# An antibody Fv against the loops of RidA

The starting design is an antibody Fv that sits across several surface loops of the enamine deaminase RidA.

Target: MQITLGSPASAPQPLSPYYSQVARVEHADGSALLFVSGQIAEGATLAEQSRGVFETLDALLKAHGASLADVINIRTYLTDIGRLHEYGAVRREFLTGTPPTSMTFEVPRLFRPEAQIEVEVVAAVSPRPAA

Starting design: VH: QVQLVQSGAEVKKPGASVKVSCKASGYNFAAHSIHWVRQAPGQGLEWMGWIIPRDGRTNYAQKVQGRVTMTADTSTSTAYMDLRSLRSDDTAVYYCARLNFRYGLHVWGQGTTVTVSS VL: DIVMTQTPLSLSVTPGQPASISCKSSQSLVDSDGNMFFYWYLQKPGQPPQLLIYEISKRFSGVPDRFSGSGSGTDFTLKISRVEAEDVGIYYCMQDNGDYVTFGQGTKVEIK

The predicted pose of the binder on its target:
Amino acid sequence: MQITLGSPASAPQPLSPYYSQVARVEHADGSALLFVSGQIAEGATLAEQSRGVFETLDALLKAHGASLADVINIRTYLTDIGRLHEYGAVRREFLTGTPPTSMTFEVPRLFRPEAQIEVEVVAAVSPRPAA
Amino acid sequence: QVQLVQSGAEVKKPGASVKVSCKASGYNFAAHSIHWVRQAPGQGLEWMGWIIPRDGRTNYAQKVQGRVTMTADTSTSTAYMDLRSLRSDDTAVYYCARLNFRYGLHVWGQGTTVTVSS
Amino acid sequence: DIVMTQTPLSLSVTPGQPASISCKSSQSLVDSDGNMFFYWYLQKPGQPPQLLIYEISKRFSGVPDRFSGSGSGTDFTLKISRVEAEDVGIYYCMQDNGDYVTFGQGTKVEIK
């Protein structure tokens, strides 16, 4: 089992030097679990921020040979649970396959006062398939 | 191009109020907080507070709490800082600055000189 | 509140010589729920502050490579490898903990 912690150069970098964007836990058969740090995004509306968050999550996963289709767990933190349907509409645009396990919370605030949403994911990468 | 343009210099008497404007262009005004920072003559930078234009939430520095009101008008992309009950030690250059999640306060207005004298 | 203390407050440098400015925070700037960020600014005479360094050590766009930042926890340093005439001004460190911002007192850098 190999564990790699880092921030892919080809994807958005962390907002501080004190955390990694991705932890990759790779098994001997080439399969892996990817733990992706929570993402926030700039935007005036919850929908705009949600879209930026999913775009960033997808870029981080793609740097590891995965995509949002490989997400098995998603945790969503909102500053206003009453706006859940706005987030849900954007989420359905990005998560189109079998839905992952999910938790959604309301929180008093996120680490930037402008942020309305933060999302973290875990993805599973299969061993390279026969072409 | 992201730009912040502030209103002109003001001369006020003690006890008066001043309202400084900060007009933003070149970005989505509602998406970024605006911070206000002042600098008395020969002194360092002093943070006064921030406003989130989308919803009007504010946070004020303790030293000016109770005397300051920060507002934003998203229809005109303009932030305002209103400082009341002026004292001579409020004489300063007042700056607005836009926050970016990565770069912090990287875009600043040109500054507005407020002089409070009897 | 977090207090940022700069030393020295004034520095007179022969052109081409190095300069070093220290900034100490009253509390660790590491690992809060709000993620605290550390910056360096230069305020040239008659101008608003301009960003030099973000994330402790990263140079902002257009900042010459003679500027470098380092540090961790409570202790941070800005170095100028060779001071030039255009580097004259007041240098400020800044923290942003997601709630409020504090600046150091400033370090005035002058040419001898």

All structures and binding outcomes here are computational estimates, and none has been measured. Numbering runs sequentially along each chain, with no antibody scheme. Antibody residues are marked heavy or light, and the rest belong to the target.

The heavy chain covers I40 to A44 and R112 to E114, with heavy F101 lying between the two stretches. The light chain rests on L15, S16, Y18 and F111 and pairs aspartates with R109 and R112. Each design is made from the best so far, the parent sequence, and compared with it.

## Around R112, P113 and E114

In the light D96->P variant, predicted recognition of the target is far poorer. This CDR-L3 aspartate forms a salt bridge with R112, and with proline the complex cannot be modelled reliably. Proline removes the charge and restricts the backbone, and either could be responsible.

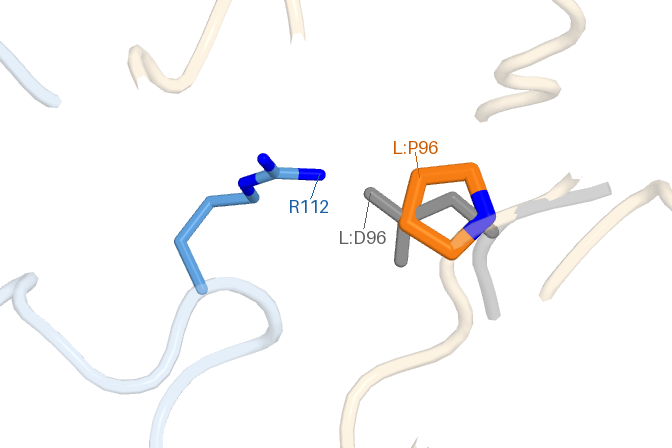
Light D96->P beside R112, with the old side chain gray, the new one orange and the target blue. Each close-up shows one of several predicted models, with close polar atoms joined by dashes; some don't hold up in repeat predictions, and the text doesn't count them.

If heavy L99->F and light N35->F go ahead, the parent sequence is expected to be roughly matched as a binder. Heavy position 99, in CDR-H3, still lies against R112, and light position 35, in CDR-L1, against F111, while light F37 gains contact with R112. The rings seem tolerated without adding much, and neither is kept.

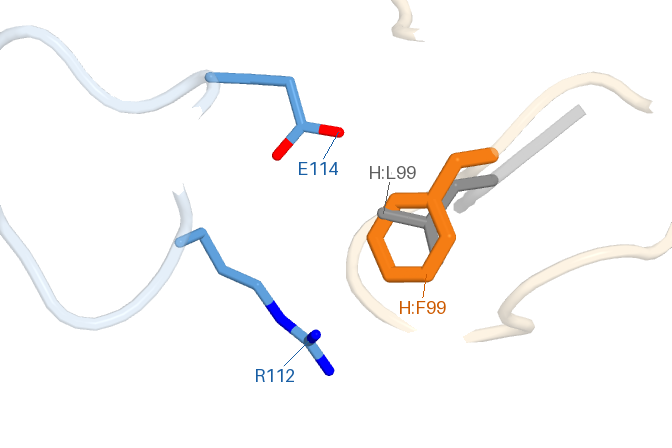
Heavy L99->F with target R112 and E114.

With heavy I52->V and heavy L99->D, predicted binding is greatly diminished. The isoleucine, in CDR-H2, covers P113 and E114, and the leucine leans on R112; the mutant has no dependable placement. An aspartate might pair with R112, but nearby E114 could repel it, and valine offers less packing surface. We cannot separate these effects.

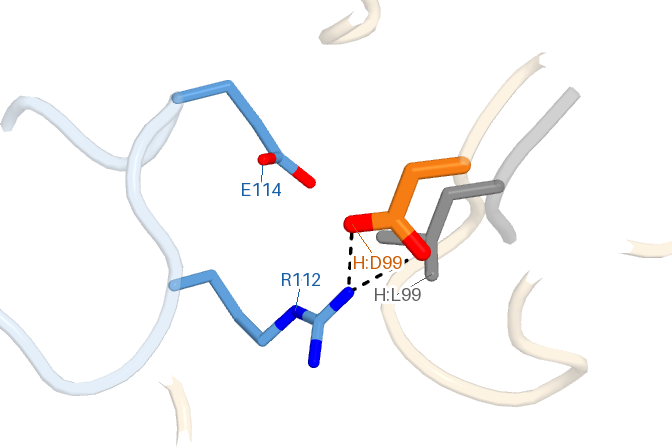
Heavy L99->D with target R112 and E114.

In the heavy I52->L variant, modelled recognition is poorer. Leucine keeps E114 but lets go of P113. Packing also lapses between heavy S33 and E114, heavy L99 and R112, and heavy F101 and A41. Since the two side chains are the same size, isoleucine's branching probably helps seat the surrounding loops.

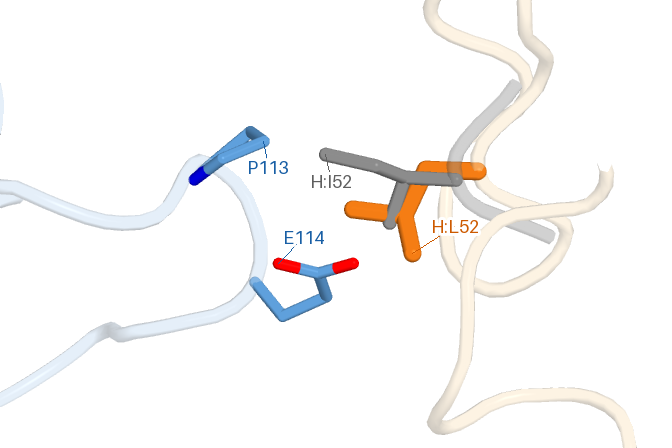
Heavy I52->L with target P113 and E114.

## E42 and the loop from Q13 to P17

If heavy H32->N and light E55->R go ahead, the parent sequence is predicted to remain the better binder. In CDR-H1, asparagine trades histidine's packing against E42 for a hydrogen bond. In CDR-L2, arginine keeps glutamate's contact with L15 and adds a hydrogen bond to the P14 backbone. But heavy F101 loses its backbone bond to E42, heavy L99 leaves R112, and heavy R102 stops packing against Q13. The new bonds apparently fail to repay those losses.

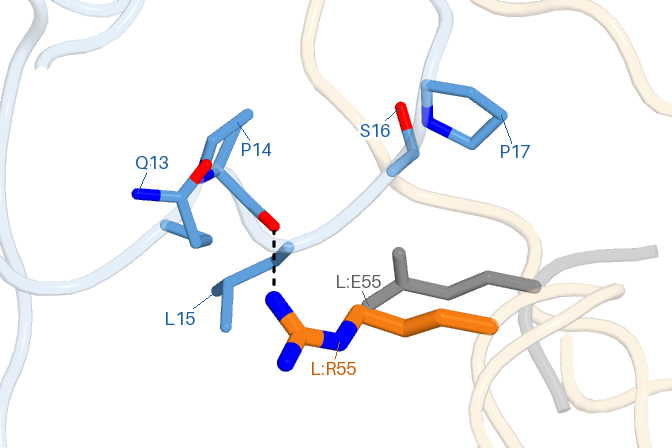
Light E55->R with the target loop from Q13 to P17.

With heavy H32->F and light E55->R, predicted binding is enhanced, and both edits enter the parent sequence. Phenylalanine lies against E42 as histidine does. Light R55 bonds to the P14 backbone and now stretches along L15, S16 and P17, and only heavy R102's packing against Q13 is lost. This design differs from the previous one only at heavy position 32, so here a ring is preferable to asparagine, perhaps because it leaves E42 free to bond with heavy F101. The arginine's own contribution is not isolated.

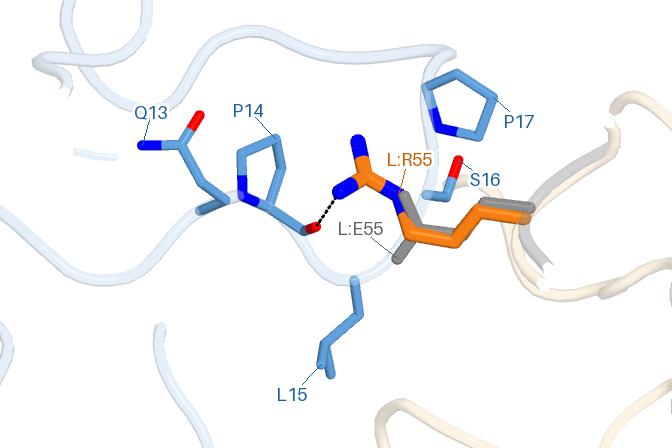
Light E55->R alongside target Q13, P14, L15, S16 and P17.

In the heavy R102->D variant, computed recognition is far poorer. This CDR-H3 arginine donates a hydrogen bond to the Q13 backbone and rests on L15, whereas aspartate yields no trustworthy complex. A short acid presumably has neither the reach nor the donor groups that a backbone carbonyl needs.

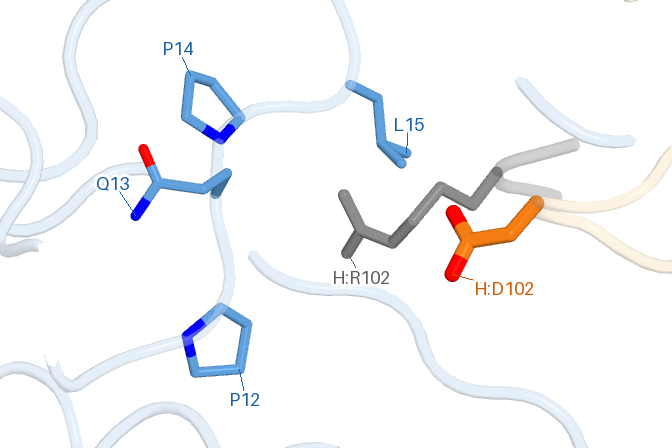
Heavy R102->D with target P12 to L15.

## The heavy chain at A44, E114 and P14

If heavy A30->R goes ahead, the parent sequence is expected to be outperformed, so the edit is carried forward. Alanine in CDR-H1 only grazes A44, while arginine settles against it. Meanwhile heavy R54 moves its hydrogen bond from the backbone of A44 to that of E114. The gain could come from the longer side chain, that rearrangement, or both.

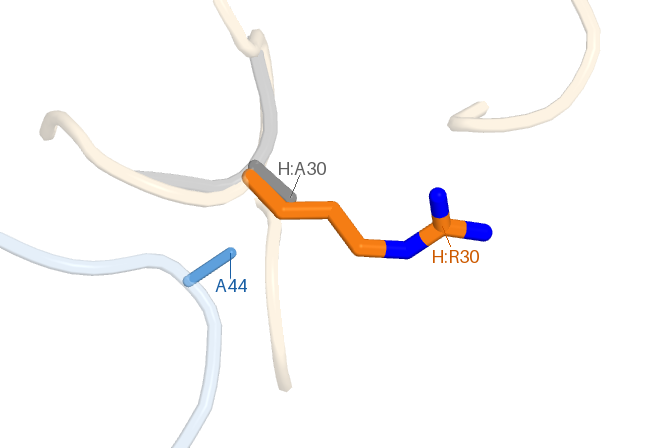
Heavy A30->R with target A44.

With heavy R54->I and light I56->V, predicted binding falls sharply. In the parent sequence, heavy R54 in CDR-H2 bonds to the E114 backbone and lies against Q116, while light I56 in CDR-L2 meets Y18. The mutant cannot be placed with confidence. Isoleucine's side chain cannot make that bond and valine has less reach, but the blame cannot be divided.

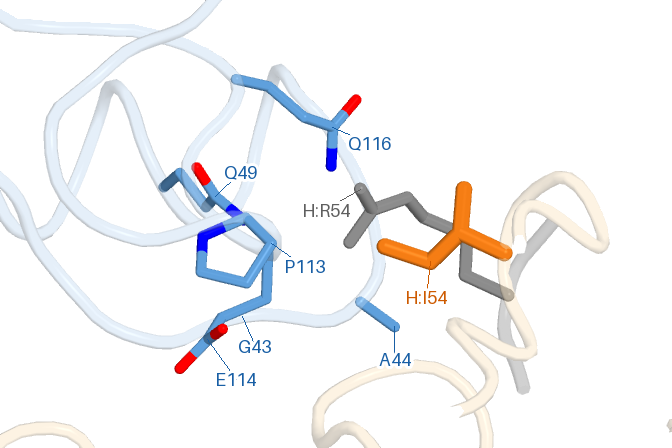
Heavy R54->I with target residues including A44, E114 and Q116.

In the heavy R102->E variant, predicted recognition is far poorer. Arginine here bonds to the backbones of Q13 and P14 and touches L15, while glutamate holds no lasting contact. Heavy R30 also comes off A44, heavy F101 comes off L15, and light R55 loses a bond to the S16 backbone. Acids of both lengths fare badly, which suggests that charge and hydrogen-bond donation matter here.

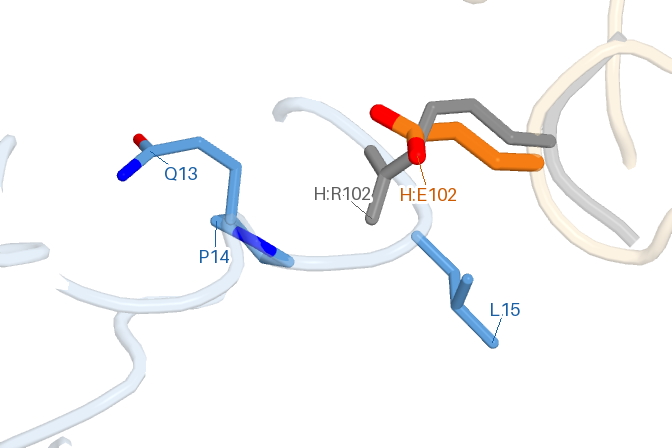
Heavy R102->E with target Q13, P14 and L15.

## The light chain around F111

If light G98->F goes ahead, the parent sequence is expected to stay the better binder. This CDR-L3 glycine only brushes F111, R112 and P113, whereas phenylalanine presses against F111 and R112. The added contact does not explain the decline; the loop may need glycine's backbone freedom.

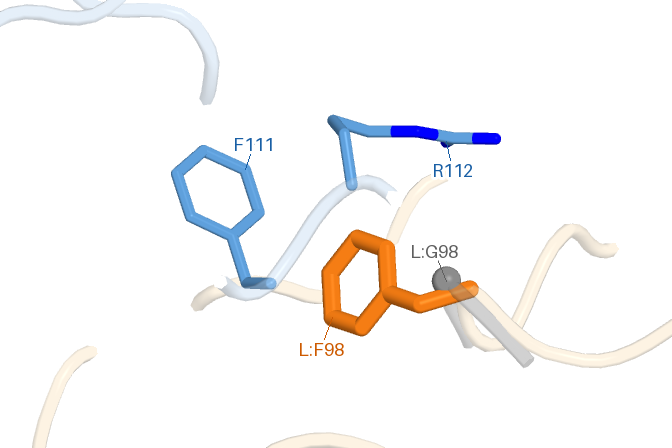
Light G98->F with target F111 and R112.

With light S32->H, predicted binding is essentially preserved. Neither side chain at this CDR-L1 position engages the target consistently, which fits the neutral result. Light R55 loses its bond and packing with S16 at little apparent cost. The edit is not kept.

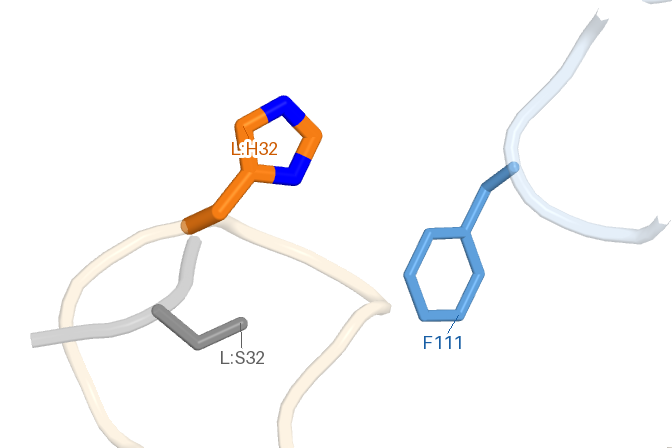
Light S32->H with target F111.

In the light G98->L variant, modelled recognition is poorer. Like phenylalanine, leucine turns a glancing approach into packing against F111 and R112. An aromatic and an aliphatic residue both trail glycine, so bulk or lost flexibility is the likely problem.

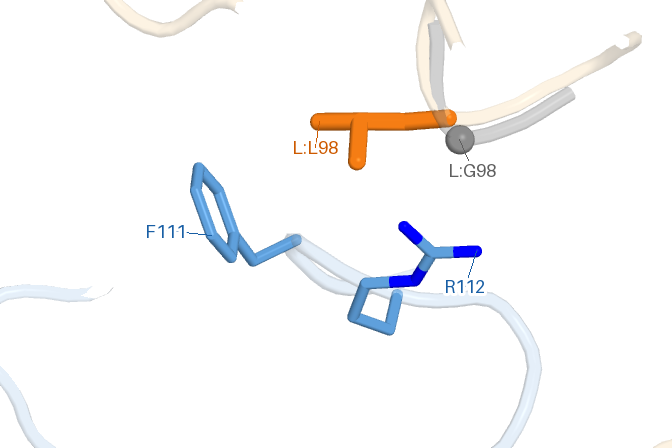
Light G98->L with target F111 and R112.

## CDR-H3 against I40, A41 and E42

If heavy N28->R and heavy F101->H go ahead, the parent sequence is predicted to be much the better binder. Heavy N28, in CDR-H1, merely skims A44 and E48. Heavy F101 nestles among L15, I40, A41, E42, R112 and E114, with its backbone bonded to E42. No reliable arrangement emerges for the mutant. A smaller, more polar ring at so central a site is the natural suspect, though neither edit is tested alone.

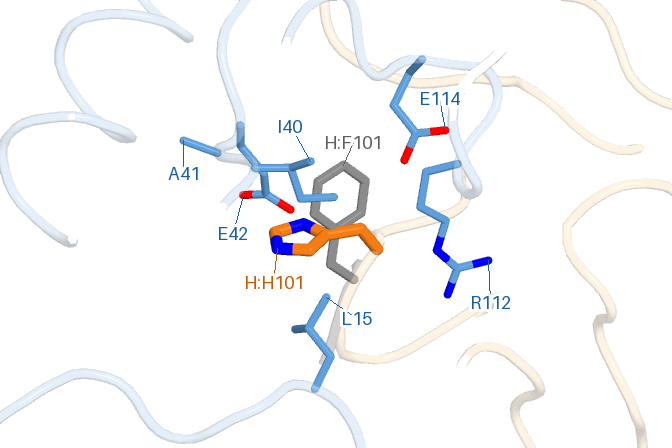
Heavy F101->H with target L15, I40, A41, E42, R112 and E114.

With heavy N100->T and light V101->I, predicted binding is enhanced, and both edits are kept. Heavy position 100 only grazes E42 before and after, and light position 101, in CDR-L3, has no persistent target contact in either form. Heavy L99 loses its packing against R112, and light R55 its bond to the S16 backbone. The contacts do not explain the gain, although these side chains might support the loops from within.

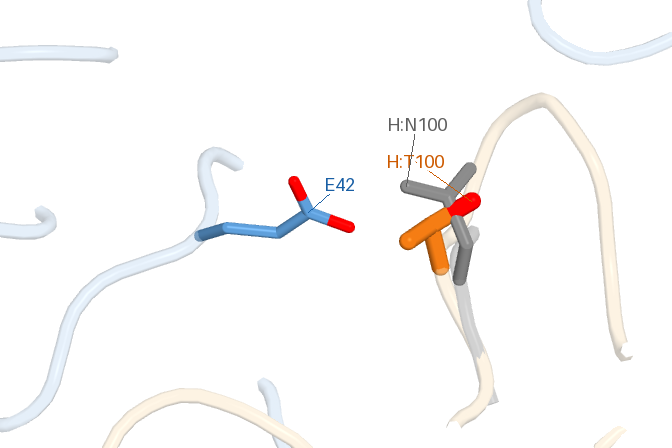
Heavy N100->T with target E42.

In the variant with heavy F101->V and light G34->Y, computed recognition is far poorer. Valine can hardly span the surface that phenylalanine covers, and tyrosine adds bulk in CDR-L1 where glycine just brushes S16 and Y18. With no credible model of the complex, either edit could be at fault.

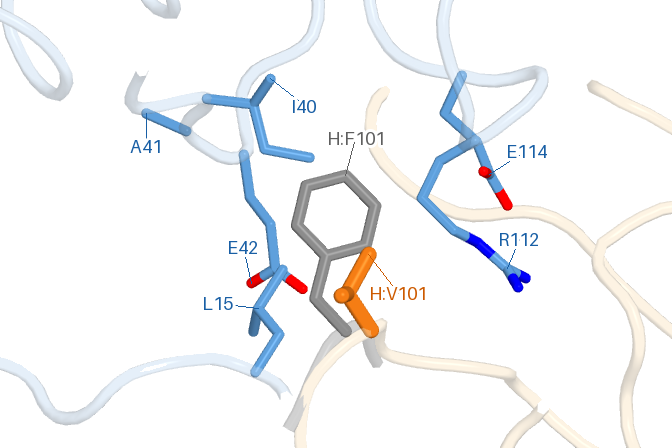
Heavy F101->V with target L15, I40, A41, E42, R112 and E114.

## The whole interface

The best design carries heavy A30->R, heavy H32->F, heavy N100->T, light E55->R and light V101->I. It is predicted to bind far better than the start, with moderate confidence in the modelled interface.

Final design: VH: QVQLVQSGAEVKKPGASVKVSCKASGYNFRAFSIHWVRQAPGQGLEWMGWIIPRDGRTNYAQKVQGRVTMTADTSTSTAYMDLRSLRSDDTAVYYCARLTFRYGLHVWGQGTTVTVSS VL: DIVMTQTPLSLSVTPGQPASISCKSSQSLVDSDGNMFFYWYLQKPGQPPQLLIYRISKRFSGVPDRFSGSGSGTDFTLKISRVEAEDVGIYYCMQDNGDYITFGQGTKVEIK

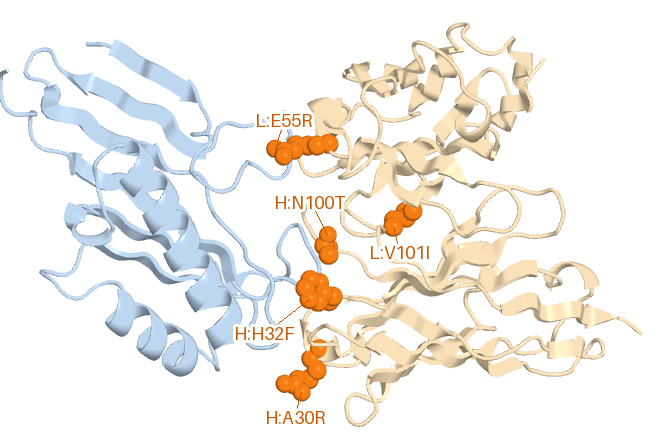
The final complex, with the target pale blue, the binder pale orange and side chains that differ from the start as orange spheres.

The predictions favor a phenylalanine at heavy 101, at the meeting point of the target's loops, although it is only ever replaced alongside another edit. Around it they favor a ring at heavy 32 against E42, isoleucine over leucine at heavy 52 against P113 and E114, and aspartate at light 96 opposite R112. Light D99 pairs with R109 in the best design but is untested.

Long hydrogen-bond donors appear to suit the target's exposed backbone, with heavy R54 at E114, heavy R57 at P113 and light R55 at P14. Arginine is also favored over alanine at heavy 30 and over either acid at heavy 102, although neither position is among the final model's main contacts. The changes to avoid, on these predictions, are acids at heavy 102, proline at light 96 and bulky side chains at light 98, where extra contact comes with a poorer design.